# Minibinder substitutions against a Cytobacillus DUF3006 protein

Target, a DUF3006 domain-containing protein from Cytobacillus (possibly a single domain of it): MNKAVIDRMEEGKAVLLVGDDQVEKIIAAHLLPPDSVEGTWLLITMKEDEITEIIIDHEATKAAKERIKQRQAKLLNRGSRFKQD

Starting minibinder, 89 residues: NVEFQPVGKNGMIAETDDVDILVSGIEPVEENGKNYLKFKILMSVTDEDGEETDYAFTEKVEASPEELERKRYRRIARHVIRRILRKLQ

Predicted structure:
């Protein structure tokens, strides 16, 4: 199974970033599991360049949310200490 | 290899072994009759000794009206980040 993350969802379509190379692939949004949102990590199975199975990687999604929270707090906190005129 | 992760509506994180980047703001602007996207970037670079150096800056790139209309903001941001990463090598 290949890893992927949902980059954006719009007009009944979803754009995924697939694999280590983060290749964009567009699919119909109805093919996604329930509760899929932008930033959800997926495990996908492909056969001959067609997606045959999609499941949510809950552990990767949870880990990504925690990493985002920590990075935002560190980097934005530094910037928020300066008065902006 | 770089791993991209969307954050919120317009932001994202990019990570490599040595570099962490947060794109915290994307703003369309018009200057001299041309359309641009401005990116607020926070970056942490780890050197061979394990020391981190933090940077905060903006990047501005020209964007076509089509790219702005189709809201390809994160796609453009990914190109900008790959360019930044190549300069660090």
């Amino acid at each position: 199974m290949n890893k992927a993350v949902i980059d954006r969802m719009e007009e009944g379509k979803a754009v995924l970033l697939v694999g280590d190379d983060q290749v964009e692939k567009i699919i119909a949004a109805h093919l996604l599991p329930p509760d899929s949102v932008e930033g959800t990590w997926l495990l996908i199975t492909m056969k001959e360049d067609e997606i045959t199975e999609i499941i949510i990687d809950h552990e990767a999604t949870k880990a990504a949310k925690e990493r985002i929270k920590q990075r935002q707090a560190k980097l934005l906190n530094r910037g928020s200490r300066f008065k902006q005129d | 290899n770089v791993e991209f992760q969307p954050v919120g509506k317009n932001g994202m994180i990019a990570e490599t072994d040595d570099v962490d980047i947060l794109v915290s703001g994307i703003e369309p602007v018009e200057e001299n009759g041309k359309n641009y996207l401005k990116f607020k970037i926070l970056m942490s670079v780890t050197d061979e000794d394990g020391e981190e150096t933090d940077y905060a800056f903006t990047e501005k790139v020209e964007a076509s009206p089509e790219e702005l209309e189709r809201k390809r903001y994160r796609r453009i941001a990914r190109h900008v980040i790959r360019r930044i990463l190549r300069k660090l090598q």

The site had two parts: the target's strands, around Asp7, Glu24 and Trp41, and a helical stretch rich in arginine, lysine and aliphatic side chains, from about Arg67 to Arg78. The binder's strands lay against both, while its helix faced the target's strands.

All structures and changes in binding were computed, not measured. Each design was made from and compared with the parent sequence, the best one so far.

## Pro6 and Ser44 in the binder's strands

Pro6Val was predicted to weaken binding greatly. In the binder's first strand, Pro6 had packed against the target's Val5, Asp7 and Gly39; with valine, the complex could not be modelled reliably. Proline's compact ring and restricted backbone may have suited this spot in a way that hydrophobicity alone could not.

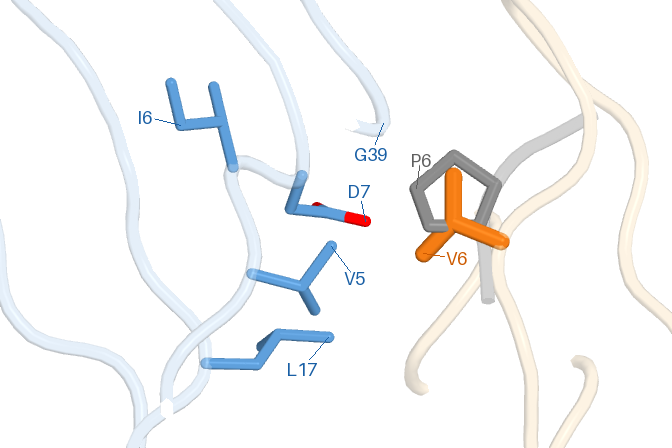
Pro6Val near the target's Val5, Asp7 and Gly39, with the old side chain gray, the new one orange and target residues blue. The close-ups each come from a single predicted structure, whose polar contacts are dashed; the discussion ignores those that don't recur across predictions.

Pro6Glu was also expected to hurt badly. No dependable binding arrangement emerged. Besides removing the ring, it would have put a negative charge near the target's Asp7 and Glu38, a likely added cost.

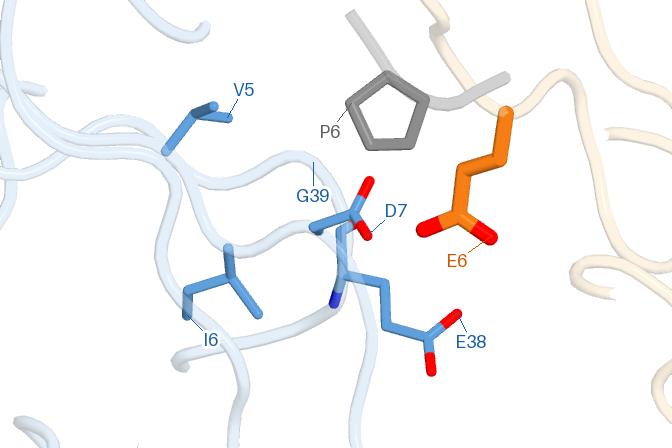
Pro6Glu with the target's Val5, Asp7, Glu38 and Gly39.

With Ser44Leu, predicted binding was essentially unchanged. The fifth-strand serine had only grazed the target's Lys74, whereas leucine packed against the target's Lys74 and Arg78. Elsewhere, the binder's Gln5 lost its hydrogen bond to the Gly39 backbone and Pro6 lost contact with Val5, perhaps cancelling the gain. The parent sequence was kept.

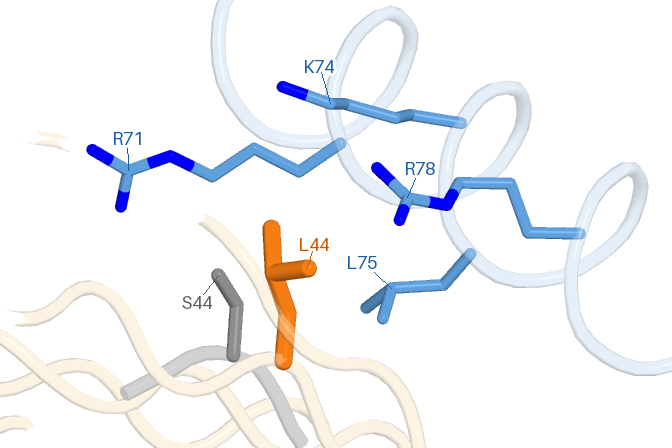
Ser44Leu beside the target's Lys74 and Arg78.

## The binder's N-terminal strands

Gln5Arg and Glu15Val together lowered predicted affinity. Gln5 had hydrogen-bonded to the target's Gly39 backbone and Trp41, and packed on Trp41 and Ile68; arginine kept Gly39 and Ile68 but lost Trp41. In the second strand, Val15 traded a salt bridge with the target's Arg67 for packing on Ile68 and Arg71. The binder's Glu3 and Phe4 also lost their holds on Lys3 and Gln22, so the cost could not be traced to one substitution.

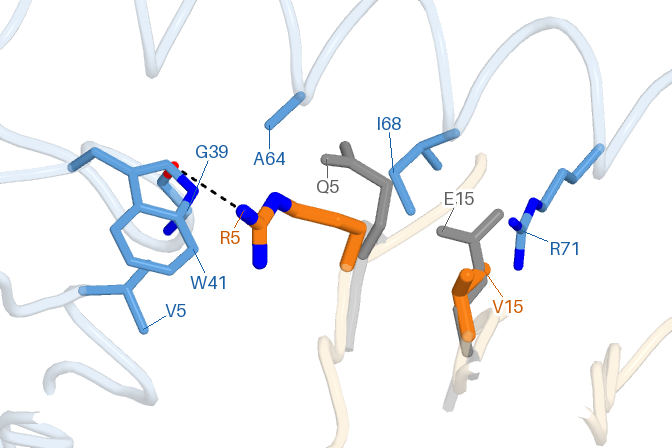
Gln5Arg and Glu15Val near the target's Trp41, Ile68 and Arg71, with the old binder overlaid on the new pose.

Phe4Leu was expected to reduce affinity sharply. Phe4 had packed against the target's Gln22 and hydrogen-bonded to it through its own backbone, and leucine left the binder's placement uncertain. Since leucine could offer the same backbone bond, the ring probably mattered, either for packing or for holding the strand in shape.

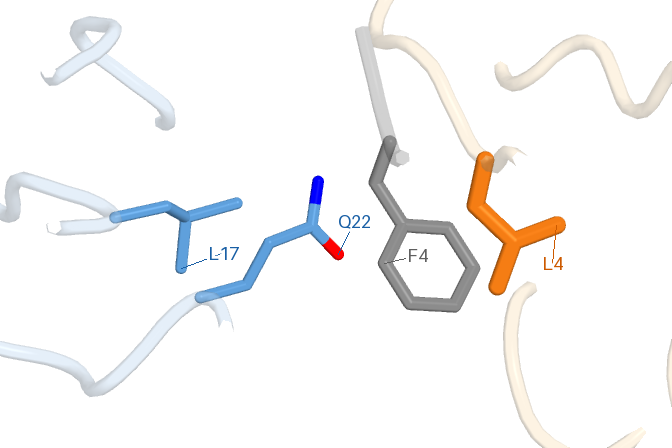
Phe4Leu with the target's Leu17 and Gln22.

For Glu3Asp with Phe4Trp, predicted binding was much reduced. Glu3 had formed a salt bridge with the target's Lys3 and rested on Trp41, but this design gave no trustworthy complex. Aspartate's shorter reach or tryptophan's bulk beside Gln22 could have been responsible.

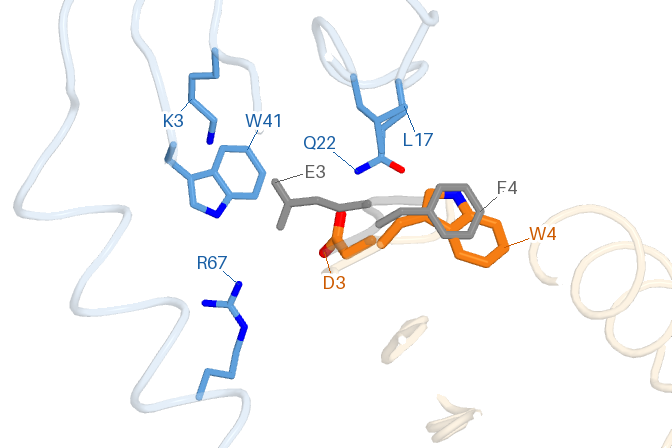
Glu3Asp and Phe4Trp among the target's Lys3, Gln22 and Trp41.

Combining Val2Thr and Phe4Ala was predicted to weaken binding severely. Again the binder found no reliable position. Val2, in a loop, had only brushed the target's Asp20 and Gln22, so the loss of the Phe4 ring was the likelier cause, though it was not isolated here.

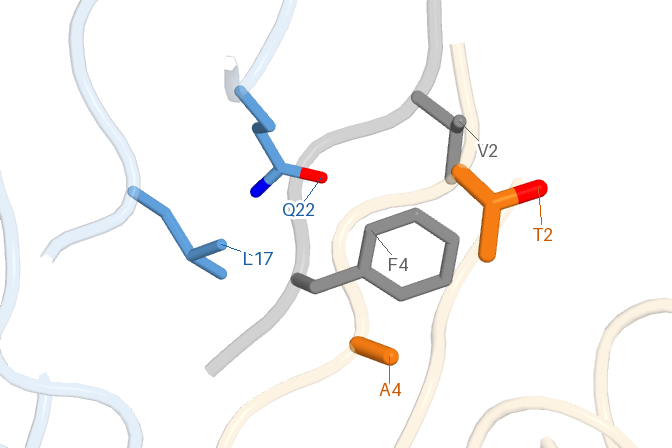
Val2Thr and Phe4Ala near the target's Leu17 and Gln22.

Pro6Ile plus Ser24Arg gave far lower predicted affinity. Ser24, in the third strand, had made no lasting contact with the target, and the new complex was too uncertain to interpret. The result matched the earlier Pro6 replacements, although the arginine may have contributed.

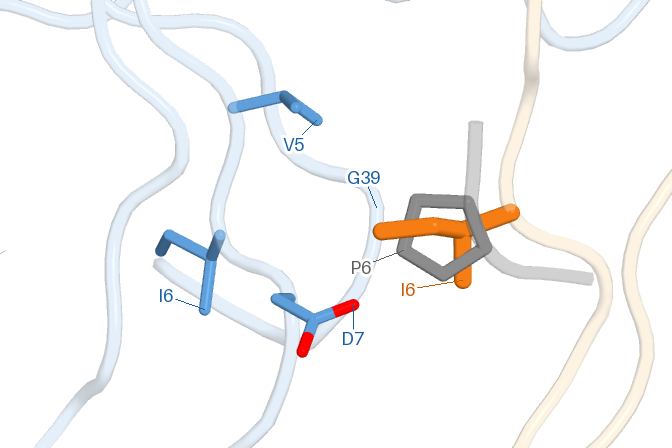
Pro6Ile against the target's Val5, Asp7 and Gly39.

Val2Ile with Gln5Phe was expected to hurt. No clear binding mode was obtained. A rigid ring may have fitted poorly where Gln5 had lain between the target's Trp41 and Ile68, but the change in the loop could not be excluded.

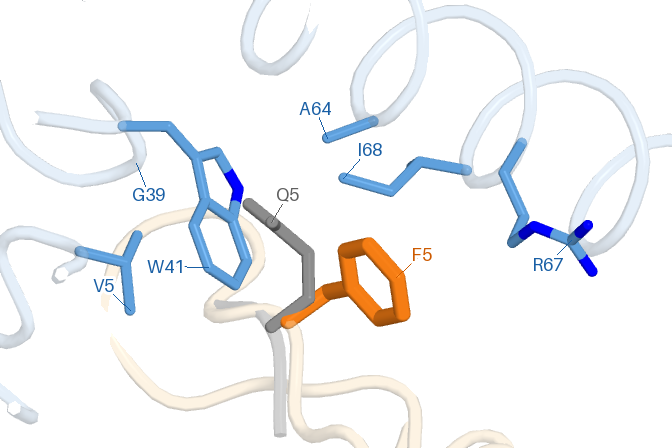
Gln5Phe near the target's Gly39, Trp41 and Ile68.

Predicted binding was also reduced by Gln5Leu with Leu42Val. Leu5 packed on the target's Arg67 and Ile68 but gave up Gly39 and Trp41. In the fifth strand, the shorter Val42 kept the target's Leu75 and lost Leu76. The binder's Glu3 and Pro6 shed packing too, and a new salt bridge from its Asp20 to the target's Lys74 apparently did not compensate.

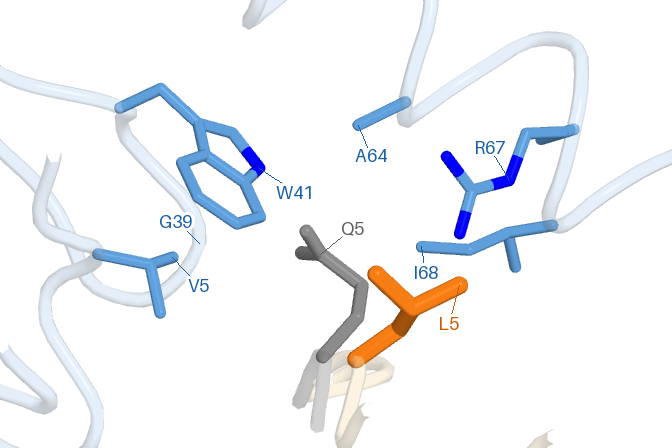
Gln5Leu with the target's Trp41, Arg67 and Ile68.

Gln5Thr alone left predicted affinity about the same. Threonine retained only the packing on the target's Ile68, suggesting that glutamine's hydrogen bonds were dispensable and that their loss did not by itself explain the earlier results at this position. The parent sequence kept Gln5.

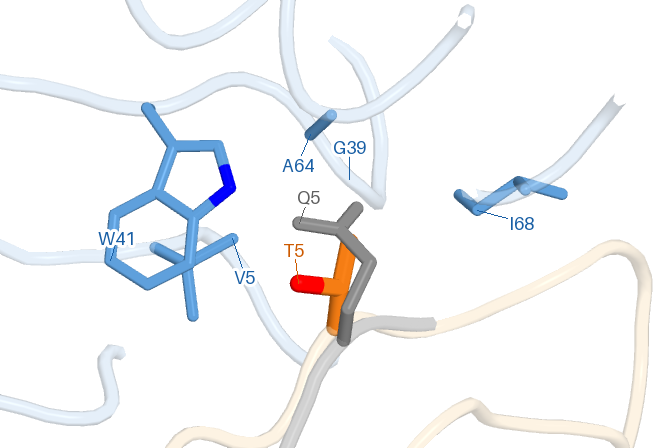
Gln5Thr beside the target's Trp41 and Ile68.

Glu3Asp paired with Glu15Met was predicted to weaken binding. Asp3 left the target's Lys3 and Trp41 for a salt bridge with Arg67, while Met15 replaced its own salt bridge with packing on Arg67, Ile68 and Arg71. The binder's Pro6 lost Val5 and Gly39, and Gln5 lost its bond to Gly39. A loosened first strand may have outweighed the added packing.

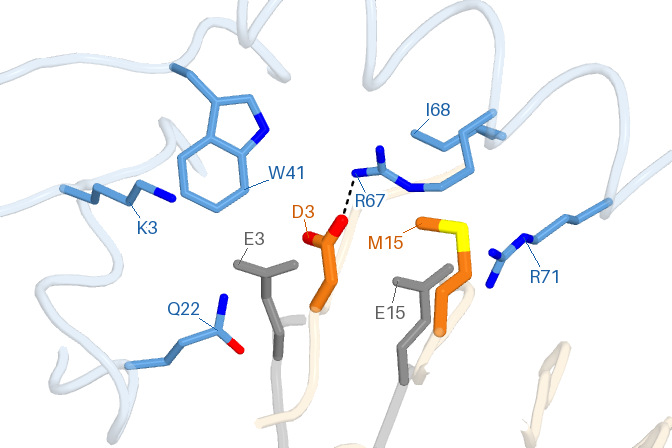
Glu3Asp and Glu15Met with the target's Lys3, Trp41, Arg67, Ile68 and Arg71.

## The binder's helix and outer strands

Arg74Ala was expected to reduce affinity drastically. From the binder's helix, Arg74 had formed salt bridges with the target's Asp7 and Glu38 and a hydrogen bond to the Asp7 backbone. Alanine could supply none of these, and no credible complex remained, suggesting that the arginine anchored the helix on this acidic patch.

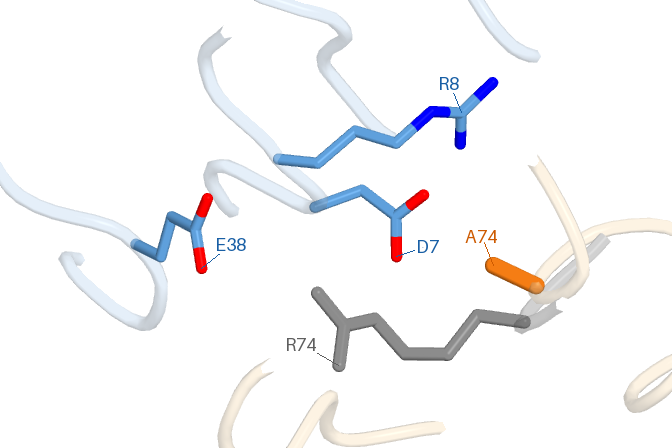
Arg74Ala facing the target's Asp7, Arg8 and Glu38.

With Glu3His and Asp54Tyr, predicted affinity was lower. In the sixth strand, tyrosine replaced a salt bridge to the target's Arg78 with a hydrogen bond, packed on the target's Lys74, Leu75, Arg78 and Phe82, and made a backbone hydrogen bond with Lys83. His3, however, lost Lys3 and Trp41, and the binder's Pro6, Ile13 and Arg78 each lost some packing. Removing acids that had faced basic residues may have cost more than the ring returned.

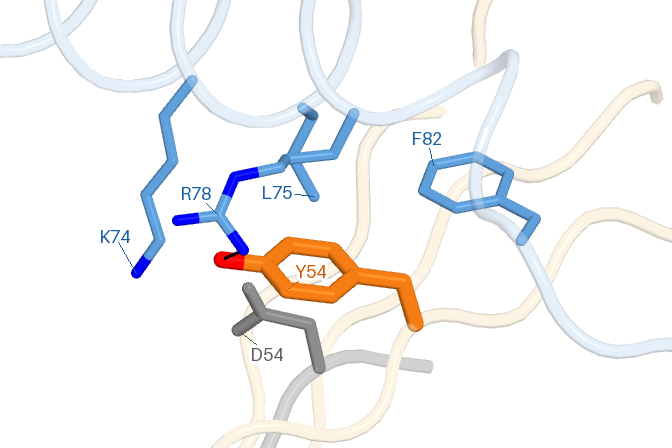
Asp54Tyr against the target's Lys74, Leu75, Arg78 and Phe82.

Arg75Leu was expected to hurt greatly. This helix residue had made only marginal contact with the target's Glu24, yet with leucine the binder could not be placed with confidence. The contacts did not explain so large an effect, though longer-range charge attraction may have played a part.

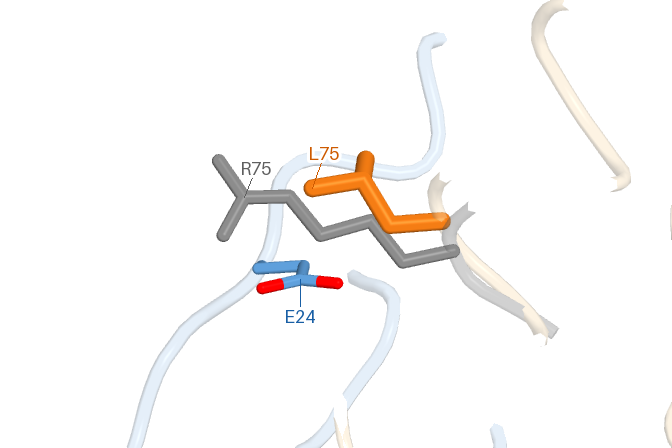
Arg75Leu near the target's Glu24.

## The binder's strands, loop and helix

Glu15Leu was predicted to strengthen binding. Leucine exchanged the salt bridge with the target's Arg67 for packing on Arg67 and Arg71, whose long aliphatic stems can serve as a hydrophobic surface. The binder's Pro6 gained contact with Glu38, Ile13 with Gln72, and Glu52 with the target's Arg78, while Glu3 lost its salt bridge and Gln5 its hydrogen bonds. Valine and methionine had packed here too, but only alongside first-strand substitutions that may have masked a benefit. This design became the parent sequence.

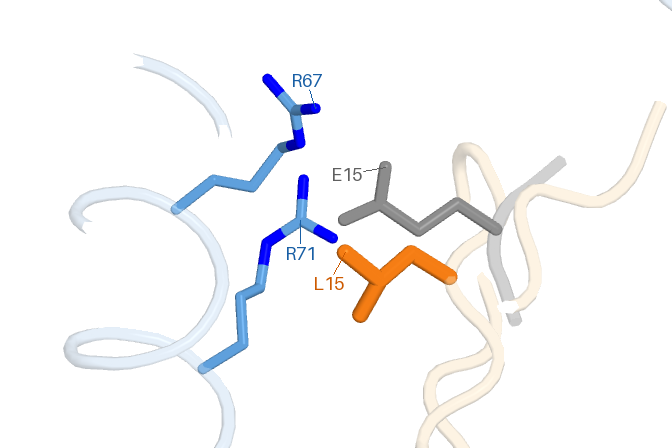
Glu15Leu with the target's Arg67 and Arg71.

Adding Thr58Lys and Lys71Leu was expected to enhance affinity further. In the loop before the binder's helix, Lys71 had offered just a backbone hydrogen bond to the target's Arg8; leucine packed among Arg8, Glu10, Lys13, Val15 and Ile26 of the target. The binder's Lys9 and Arg70 gained backbone hydrogen bonds to Arg8, and Gln5 regained its bond to Trp41. In the sixth strand, Thr58 had skimmed the target's Asp85 and Lys58 made no persistent contact, so leucine was the likelier contributor, although neither was tested alone. Both were carried into the new parent sequence.

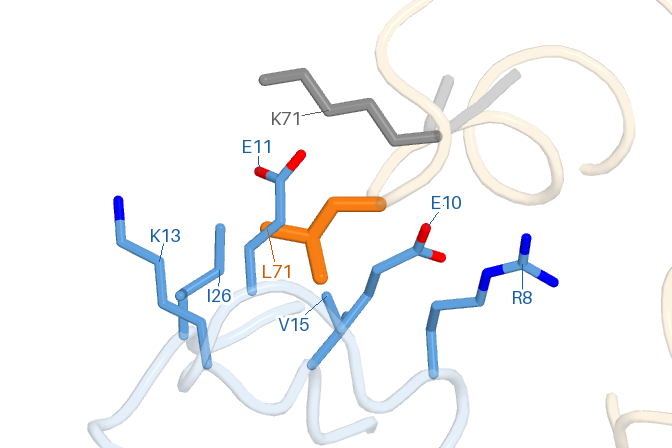
Lys71Leu among the target's Arg8, Glu10, Lys13, Val15 and Ile26.

Arg78Ile left predicted binding greatly reduced. The binder's Arg78 had reached from the helix to form salt bridges with the target's Asp7 and Glu24 while packing on Leu17. Isoleucine, short and uncharged, scarcely reached Leu17, and the binder's contacts from Glu3 and Gln5 to Trp41 and from Lys9 to Arg8 disappeared. The arginine had probably helped to set the whole pose, and it was retained.

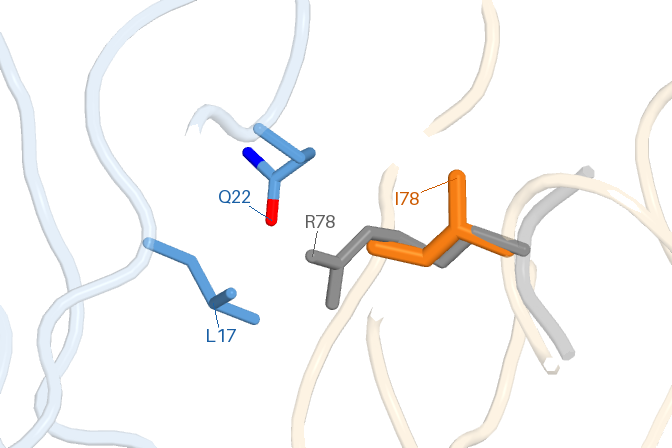
Arg78Ile near the target's Leu17 and Gln22, with the old binder overlaid on the new pose.

## The interface as a whole

The best design carried Glu15Leu, Thr58Lys and Lys71Leu. Its predicted affinity was far higher than that of the starting binder, and its interface was modelled with confidence.

Final sequence: NVEFQPVGKNGMIALTDDVDILVSGIEPVEENGKNYLKFKILMSVTDEDGEETDYAFKEKVEASPEELERLRYRRIARHVIRRILRKLQ

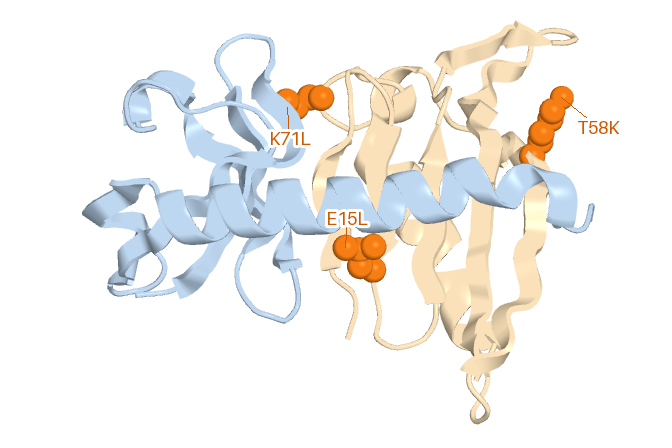
The final complex, with the target pale blue, the binder pale orange and side chains that differ from the start as orange spheres.

The predictions favored arginines at binder positions 74, 75 and 78, facing the target's acidic Asp7, Glu24 and Glu38; in the final complex Arg75 also formed a salt bridge with Glu24. They favored keeping the binder's Phe4 by Gln22 and Pro6 against Asp7 and Gly39, while position 5 accepted glutamine or threonine against Ile68.

Leucine was favored at binder position 15, on the stems of the target's Arg67 and Arg71, and probably at 71, beside Val15 and Ile26. The binder's Ile13 and Leu22 added packing along the target's helix, and its Glu3, Asp20, Glu52 and Asp54 paired with the basic side chains there, though these roles were not tested singly.

The predictions argued against replacing the helix arginines with nonpolar residues, altering Phe4 or Pro6, or pursuing extra packing at the expense of the first strand's fit.